# Nanobody substitutions against a Moraxella atlantae surface adhesin

The target is a surface-adhesin E family protein from Moraxella atlantae, possibly a single domain of it: KDCEQVLSFFTKTYYAKAQKTADGKFYNSTVRQWKGDCANNKMSSQGYIYYTKGGSVVDSAQRNYNNWQTVYPDTVGESELNAACLLAGYRSTP

The starting binder is a 118-residue nanobody (VHH): QVKLEESGGGLVQAGGSLRLSCAASGSSHHALYPGWFRQAPGKEREFVADIDQLVKLIYYADSVKGRFTIYRDNYKNTVYLQMNSLKPEDTAVYYCNATGHGGYWRYWGQGTQVTVSS

Predicted complex (target, then binder):
């Protein structure tokens, strides 16, 4: 039914070259918060923290709603969701 | 405080198009996730589309992907939802939403009715 296989997880991305926010701030890494729906193969972007190269927080935000979208084959999202769902016991290794 | 006003709803035949507008006033400077939701009678409010303004990413619900387009006019502080190829299933009250940094504030408009006849 609904939400039995929904979990929260985080991903981290490092950038070799500084990235720029729309309001002009520079960042070199992000931590993103996700919800994953293991039964329906969907992800929802819940929030982020952006960091400088030195580790200082540049910005952060969270959504207070779910923006569920289908996870497509051969994407980083598919790999991330599958790893989270395996760890939580909602999926089996092949 | 942020005030949001939706407009552009109406009655349209299946296959038609409408453009919804969400005009923001007050302290809505730098809203991070301007977005649209909808609620059909007897159903829960559902996500339609939003924009992550900080990194310029756009998200659509699967049911509207390819038919709806969300975009913002920074000069007018207005977020639009262009709805093409409308279906009777798109009939709902459409709400815009603005969420600020850290998720500490959130605002909803009063809604605009969209009715798609077959």
């Amino acid at each position: 039914k609904d939400c039995e296989q929904v979990l929260s997880f985080f991903t981290k991305t490092y950038y070799a070259k500084a990235q720029k926010t729309a309001d002009g701030k520079f960042y070199n890494s992000t931590v993103r918060q996700w919800k994953g729906d293991c039964a329906n193969n969907k992800m929802s972007s819940q929030g982020y923290i952006y960091y400088t190269k030195g580790g200082s927080v540049v910005d952060s935000a969270q959504r207070n709603y779910n923006n569920w979208q289908t996870v497509y084959p051969d994407t980083v999202g598919e790999s991330e969701l599958n790893a989270a769902c395996l760890l939580a016991g909602y999926r089996s290794t092949p | 405080q942020v005030k949001l006003e939706e407009s552009g709803g109406g009655l349209v035949q299946a296959g038609g198009s409408l453009r919804l507008s969400c005009a923001a006033s007050g302290s809505s400077h730098h809203a991070l996730y301007p977005g649209w939701f909808r609620q059909a009678p007897g159903k829960e409010r559902e996500f339609v589309a939003d924009i992550d303004q900080l990194v310029k990413l756009i998200y659509y619900a699967d049911s509207v992907k390819g038919r709806f387009t969300i975009y913002r006019d920074n000069y007018k502080n207005t977020v639009y939802l262009q709805m093409n190829s409308l279906k009777p299933e798109d009939t709902a009250v459409y709400y815009c939403n603005a969420t600020g940094h850290g998720g500490y504030w959130r605002y909803w408009g009063q809604g605009t009715q969209v009715t798609v006849s077959s």

Residues are numbered sequentially along each chain, not by an antibody scheme. The target site combines strand residues, including Y27, R32, S45, Y48, Y50, D59, A61 and Q62, with loop residues at A22–D23 and from R63 to Y72. All structures and outcomes here are computed predictions, not measurements.

Substitutions always refer to the binder. Each candidate is compared with the baseline, the best design up to that point. The first baseline is the starting nanobody, which has no reliable modelled binding position.

## CDR1 and CDR2 at the target's strands

Y33Q/L54K/L57N replaces an aromatic residue in CDR1 and two leucines in CDR2, none with defined contacts, with polar residues. The candidate ranks worse and is set aside. It also lacks a dependable pose, so contacts cannot explain the difference.

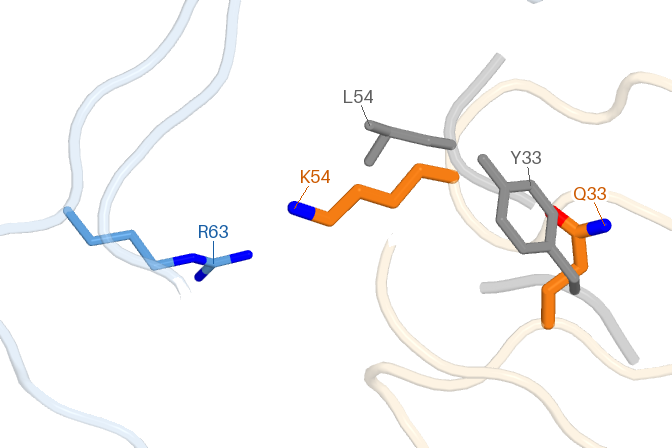
Y33Q and L54K near target R63, with the old binder laid onto the new pose; close-ups show old side chains in gray, new ones in orange and target residues in blue. In every panel, a dashed line is a polar contact in that particular model; the discussion ignores those that don't recur across predictions.

D52E/L54R/H101R lengthens an acidic side chain in CDR2 and adds arginines to CDR2 and CDR3, again at positions without defined contacts. It is predicted to bind far better and becomes the baseline. Binder E52 forms salt bridges with target R32 and R63, packs against Y48 and hydrogen-bonds to Y50. Binder R54 pairs with target D23 and D59, lies against T21, Y48 and Y50, and makes a backbone hydrogen bond with A22. Binder R101 also pairs with target D59. Complementary charges probably anchor the complex, although no single substitution can take the credit.

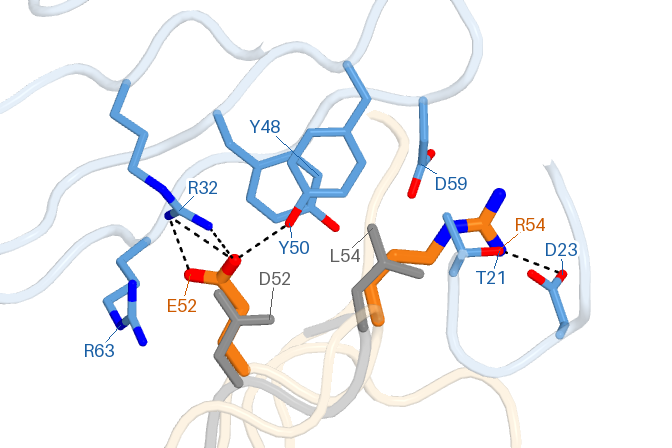
L54R and D52E with target D23, R32, Y48, Y50, D59 and R63.

E52N/R54N/Y59E neutralizes those two CDR2 charges and replaces a tyrosine that lies against target S45, R63, N67 and Q69. The modelled interaction gets weaker, and the baseline stands. Binder N52 hydrogen-bonds to target Y48, N54 keeps the backbone bond to A22, and E59 takes over the salt bridges to R32 and R63. Relocating the acid apparently does not make up for the lost pairing and packing.

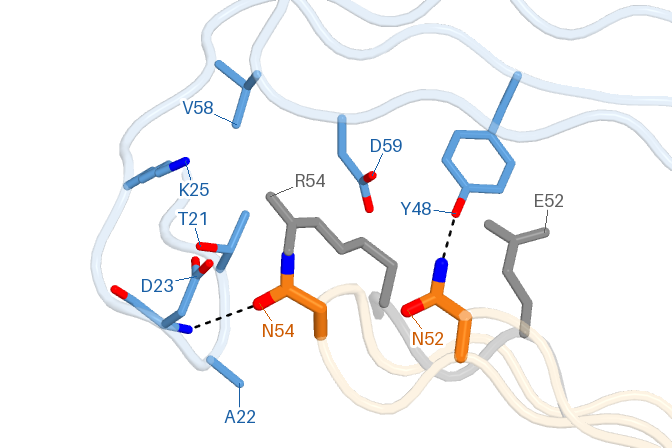
R54N and E52N with target A22, D23, Y48 and D59.

D50W/V55L/Y59S alters three CDR2 residues. Binder D50 pairs with target R63 and hydrogen-bonds to Y65, V55 rests on target Y27 and Y50, and Y59 covers the patch around target N67. The candidate ranks far worse and has no credible pose. Exchanging a paired acid for a bulky ring while removing the tyrosine surface may be responsible.

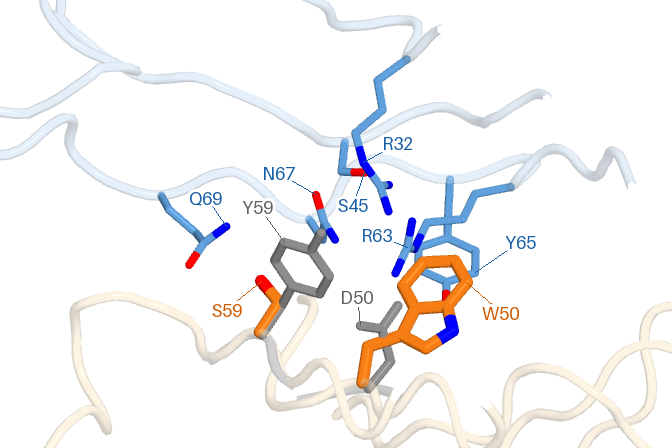
D50W and Y59S laid onto the earlier pose, with target S45, R63, Y65, N67 and Q69.

R54N alone removes the arginine that bridges target D23 and D59. It is predicted to be tolerated, with no clear gain, so R54 stays. The asparagine keeps the backbone bond to target A22, touches T21 and hydrogen-bonds to D59. A positive charge therefore seems dispensable here, which points to E52N or Y59E as the likelier cost in E52N/R54N/Y59E.

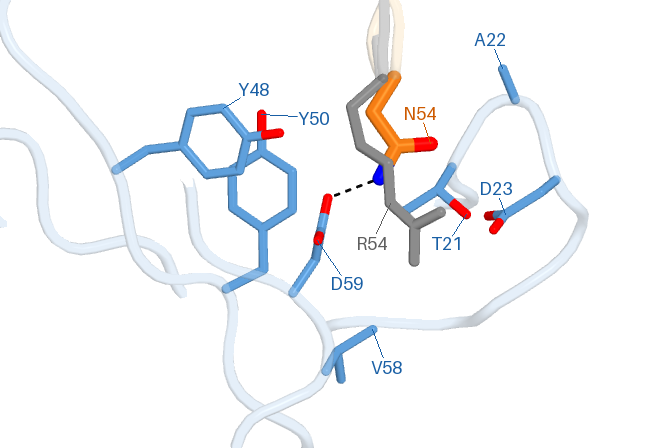
R54N with target T21, A22, D23 and D59.

Y33F/E52F/R101F puts phenylalanine in place of the tyrosine lying on target Y48 and A61–R63, the glutamate paired with R32 and R63, and the arginine paired with D59. Predicted affinity is far lower, and the binder can no longer be placed with confidence. Phenylalanine cannot form salt bridges, which is a plausible cause.

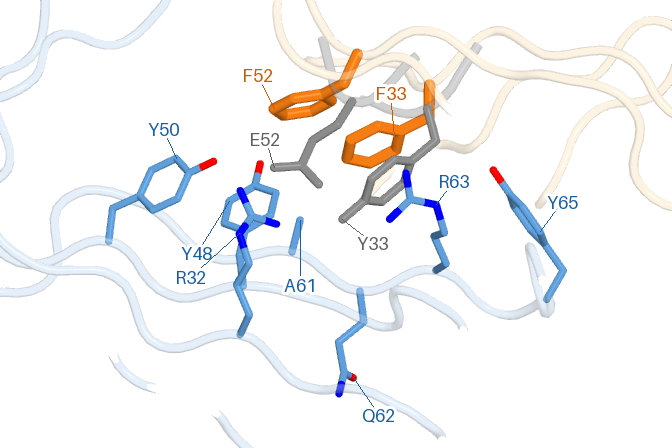
Y33F and E52F laid onto the earlier pose, with target R32, Y48, A61 and R63.

Y33L/E52G/L57F changes the same tyrosine and glutamate, along with a leucine that only grazes target R32. The combination is predicted to be severely damaging and is also discarded. No reliable pose emerges. Glycine removes both the charge and the packing of binder E52, though the other substitutions may contribute.

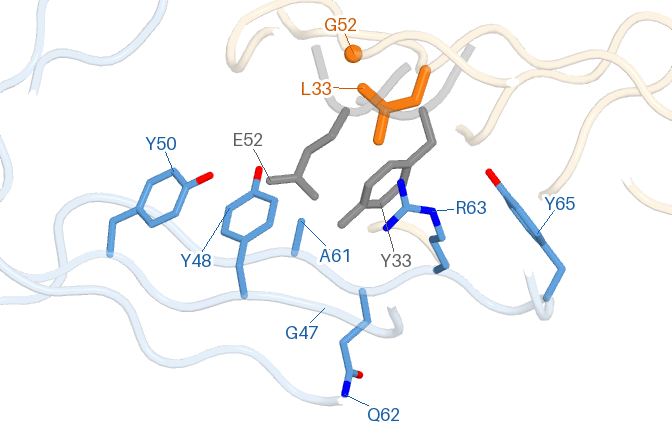
Y33L and E52G laid onto the earlier pose, with target Y48, Y50, A61 and R63.

## CDR3 and the target's Q62–Y65 segment

Y104W enlarges a CDR3 ring that makes only marginal contact with target N64. The candidate ranks about the same and is not adopted. The tryptophan finds no consistent partner, suggesting that this position lies outside the working interface.

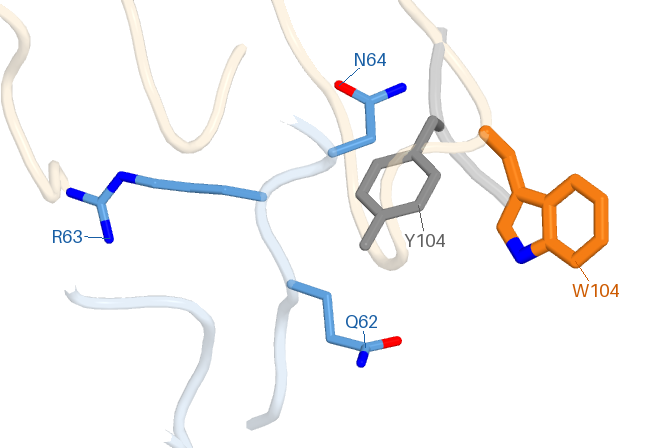
Y104W near target Q62, R63 and N64.

T99Q lengthens a CDR3 residue that just reaches target N64 and Y65. The modelled interaction gets stronger, and Q99 joins the baseline. Its amide hydrogen-bonds to the backbone of target Q62 and N64, probably because glutamine spans a gap that threonine cannot. Elsewhere, binder L32 gains contact with target A61, while binder R54 loses its packing on Y48.

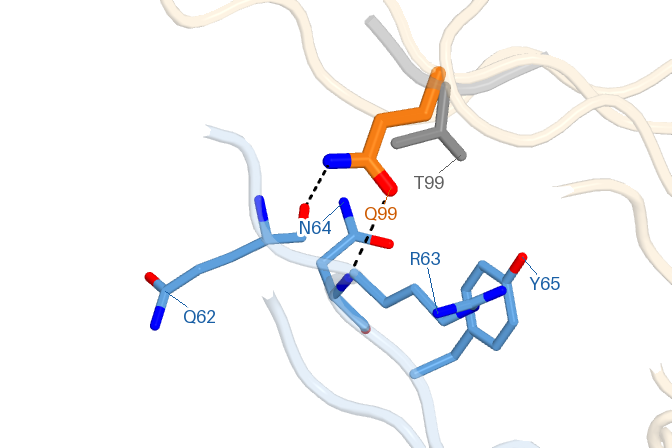
T99Q with target Q62, R63, N64 and Y65.

## The surface around target Y48 and R63

L32S/Y33I/K56G shrinks three side chains. Binder L32 touches target A61, Y33 covers target Y48 and A61–R63, and K56 rests on target A22. The candidate is predicted to bind better, and all three substitutions are carried forward. Binder I33 keeps the packing on target Y48, A61 and R63, while S32 and G56 make little or no contact. Binder E52 now also packs on target R63, and binder R54 trades packing on T21 and Y50 for a hydrogen bond to the V58 backbone. The binder's Y60 backbone bonds to target Q69. Smaller side chains may let the loops settle differently, but their individual effects are unresolved.

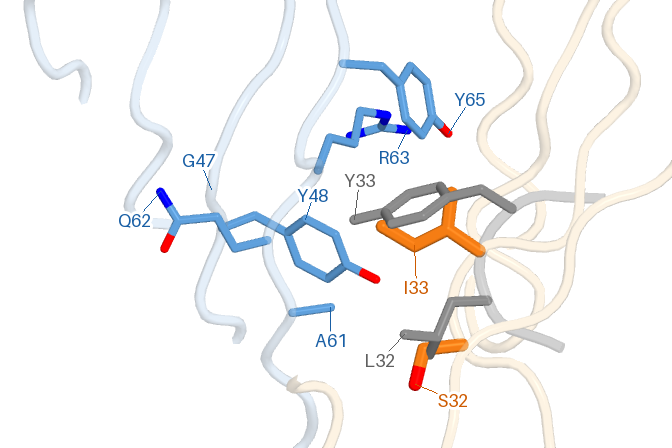
Y33I and L32S with target Y48, A61, Q62 and R63.

E52F/V55L/R106N replaces the glutamate paired with target R32 and R63, the valine on Y27 and Y50, and a CDR3 arginine lying against N64 and Y65. Predicted affinity falls steeply, and the baseline is retained. Binder F52 packs on target G47, Y48 and R63 but forms no salt bridges. Binder L55 contacts target Y48 and Y50 but not Y27, N106 scarcely reaches N64, and binder I33 loses Y48 and A61. Nonpolar contact appears to be a poor replacement for the charge pairing.

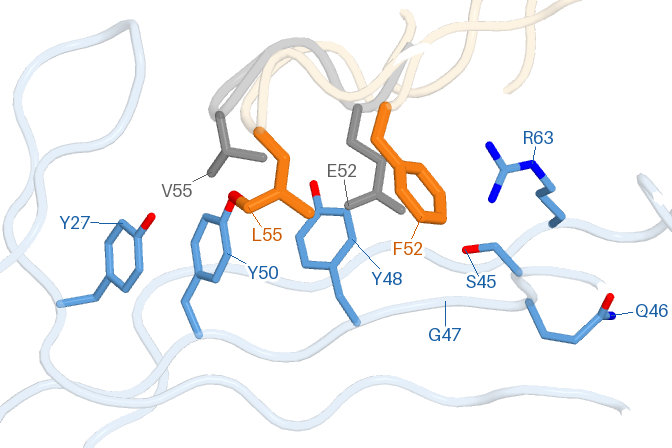
E52F and V55L with target Y27, G47, Y48, Y50 and R63.

Q53L/Y59K/Q99S changes a glutamine at the edge of target A22, the tyrosine on S45, R63, N67 and Q69, and the CDR3 glutamine, which in this baseline only brushes A61 and Q62. The candidate ranks far worse and is dropped. All three new side chains make only glancing contacts. The loss of the tyrosine's broad packing is the likeliest cause, perhaps compounded by a positive charge near target R63.

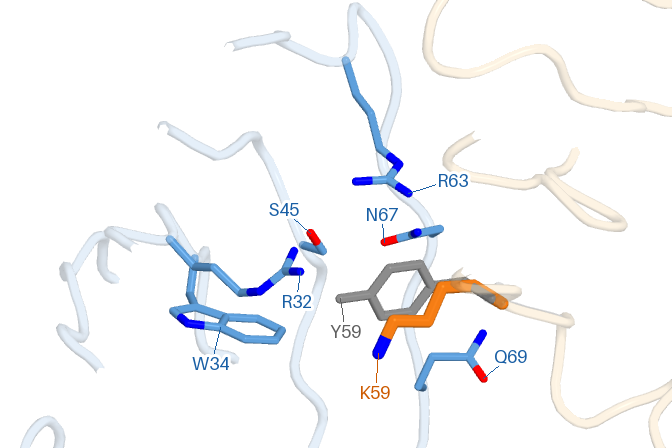
Y59K with target W34, S45, R63, N67 and Q69.

I33T/R54Y/Y59W replaces the isoleucine on target Y48, A61 and R63, the arginine paired with D23 and D59, and the same CDR2 tyrosine. It is predicted to bind worse and is not kept. Binder W59 preserves the tyrosine's contacts, but T33 loses target A61, and Y54 keeps its backbone bond to A22 without either salt bridge. The cost may thus lie at binder position 33 or 54, although the tryptophan is not tested alone.

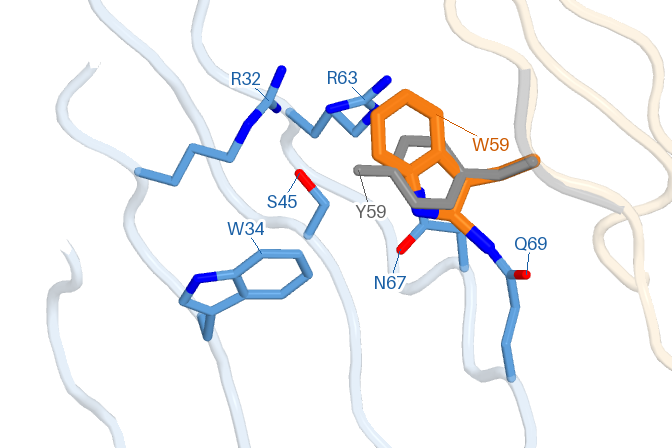
Y59W with target S45, R63, N67 and Q69.

I33P exchanges only the isoleucine lying on target Y48, A61 and R63. The substitution is predicted to be damaging, so I33 remains. Proline still touches target R63 and gains a backbone hydrogen bond to Y65, and binder Q99 bonds to N64, but the packing on Y48 and A61 disappears. That packing probably matters more than the added bonds, and proline may also constrain CDR1.

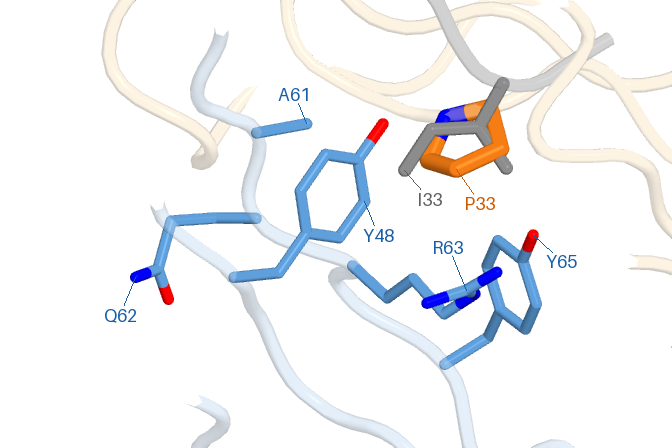
I33P with target Y48, A61, R63 and Y65.

D50P/V55A/Y59E replaces the aspartate that engages target R63 and Y65, the valine on Y27 and Y50, and the tyrosine beside N67 and Q69. The modelled interaction gets much weaker, and the candidate is rejected. Its placement is uncertain, plausibly because three contact points change at once and proline can distort a strand.

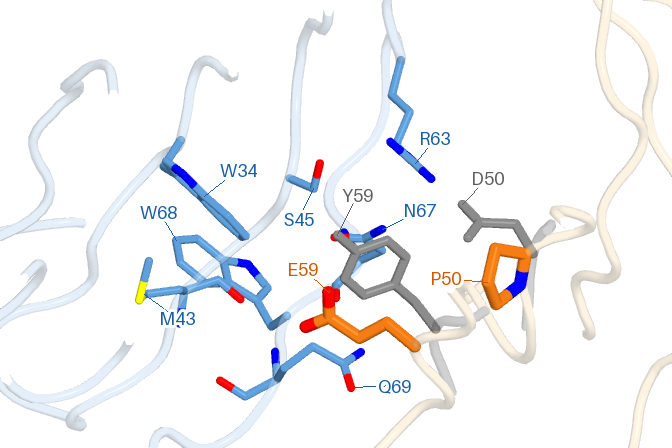
Y59E and D50P laid onto the earlier pose, with target S45, R63, N67 and Q69.

E52F/V55T/Y59H changes the same valine and tyrosine, together with the glutamate that bridges target R32 and R63. It ranks far worse, with no dependable pose, and the baseline holds. The result fits a need for an acid at binder position 52, though a more polar residue at 55 and a smaller ring at 59 could add to the loss.

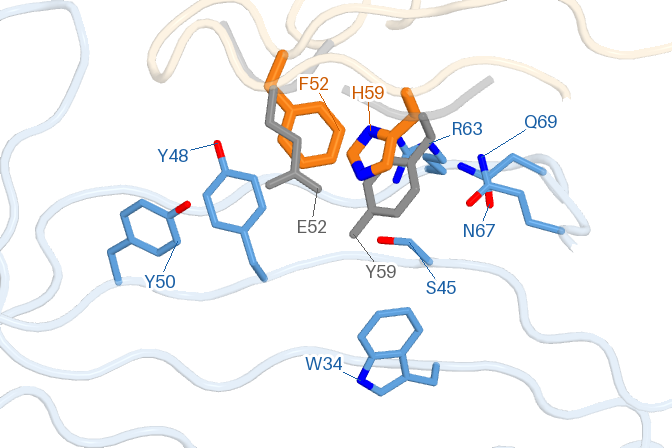
Y59H and E52F with target S45, Y48, Y50, R63 and Q69.

## CDR3 beside target N64

R106D reverses the charge of the residue lying against target N64 and Y65. Predicted affinity is essentially unchanged, and R106 is kept. The aspartate hydrogen-bonds to target N64, as does binder Q99. These bonds may offset the lost packing, and the neutral partners seem to accept either charge.

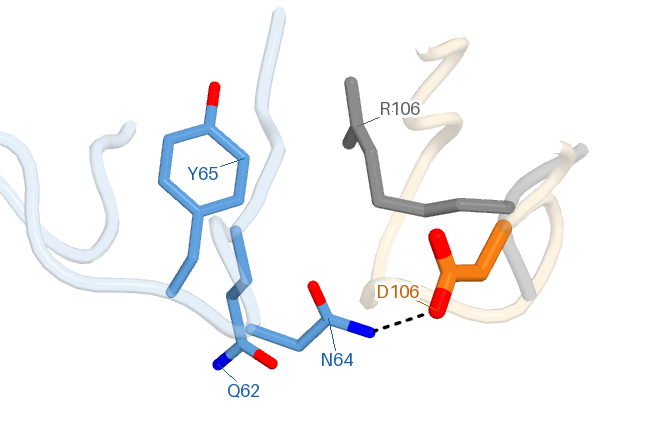
R106D with target Q62, N64 and Y65.

## What the target favors

The best design is L32S/Y33I/D52E/L54R/K56G/T99Q/H101R: QVKLEESGGGLVQAGGSLRLSCAASGSSHHASIPGWFRQAPGKEREFVADIEQRVGLIYYADSVKGRFTIYRDNYKNTVYLQMNSLKPEDTAVYYCNAQGRGGYWRYWGQGTQVTVSS

It ranks far better than the starting nanobody, and its predicted interface is moderately confident.

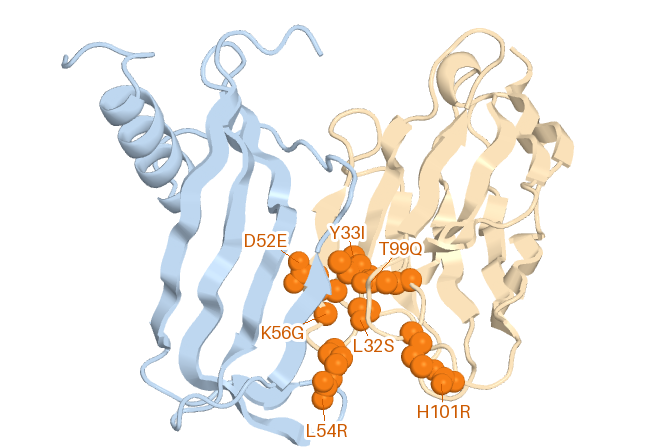
The final complex, with the target in pale blue, the binder in pale orange and the side chains that differ from the start as orange spheres.

The predictions favor an interface centered on CDR2 and target R63. Acidic binder residues meet the target's arginines: D50 pairs with R63, and E52 with both R32 and R63. Around them, binder I33 packs on target Y48, A61 and R63, V55 on target Y27 and Y50, and a large aromatic residue at 59 on target S45, R63, N67 and Q69. Framework residues extend the surface, with binder F37 and F47 against target Y65, and binder Y60, D62 and K65 hydrogen-bonding to target Q69 or T70.

Binder position 54 bonds to target A22 through its backbone and accepts arginine or asparagine. Glutamine is favored over threonine at binder position 99, although its hydrogen bonds vary between models, and positions 104 and 106 tolerate the alternatives tried.

The predictions argue against proline at binder position 33. They also disfavor removing the acid at 50 or 52, replacing V55, or placing a small or charged residue at 59, though these changes were only tried in combination.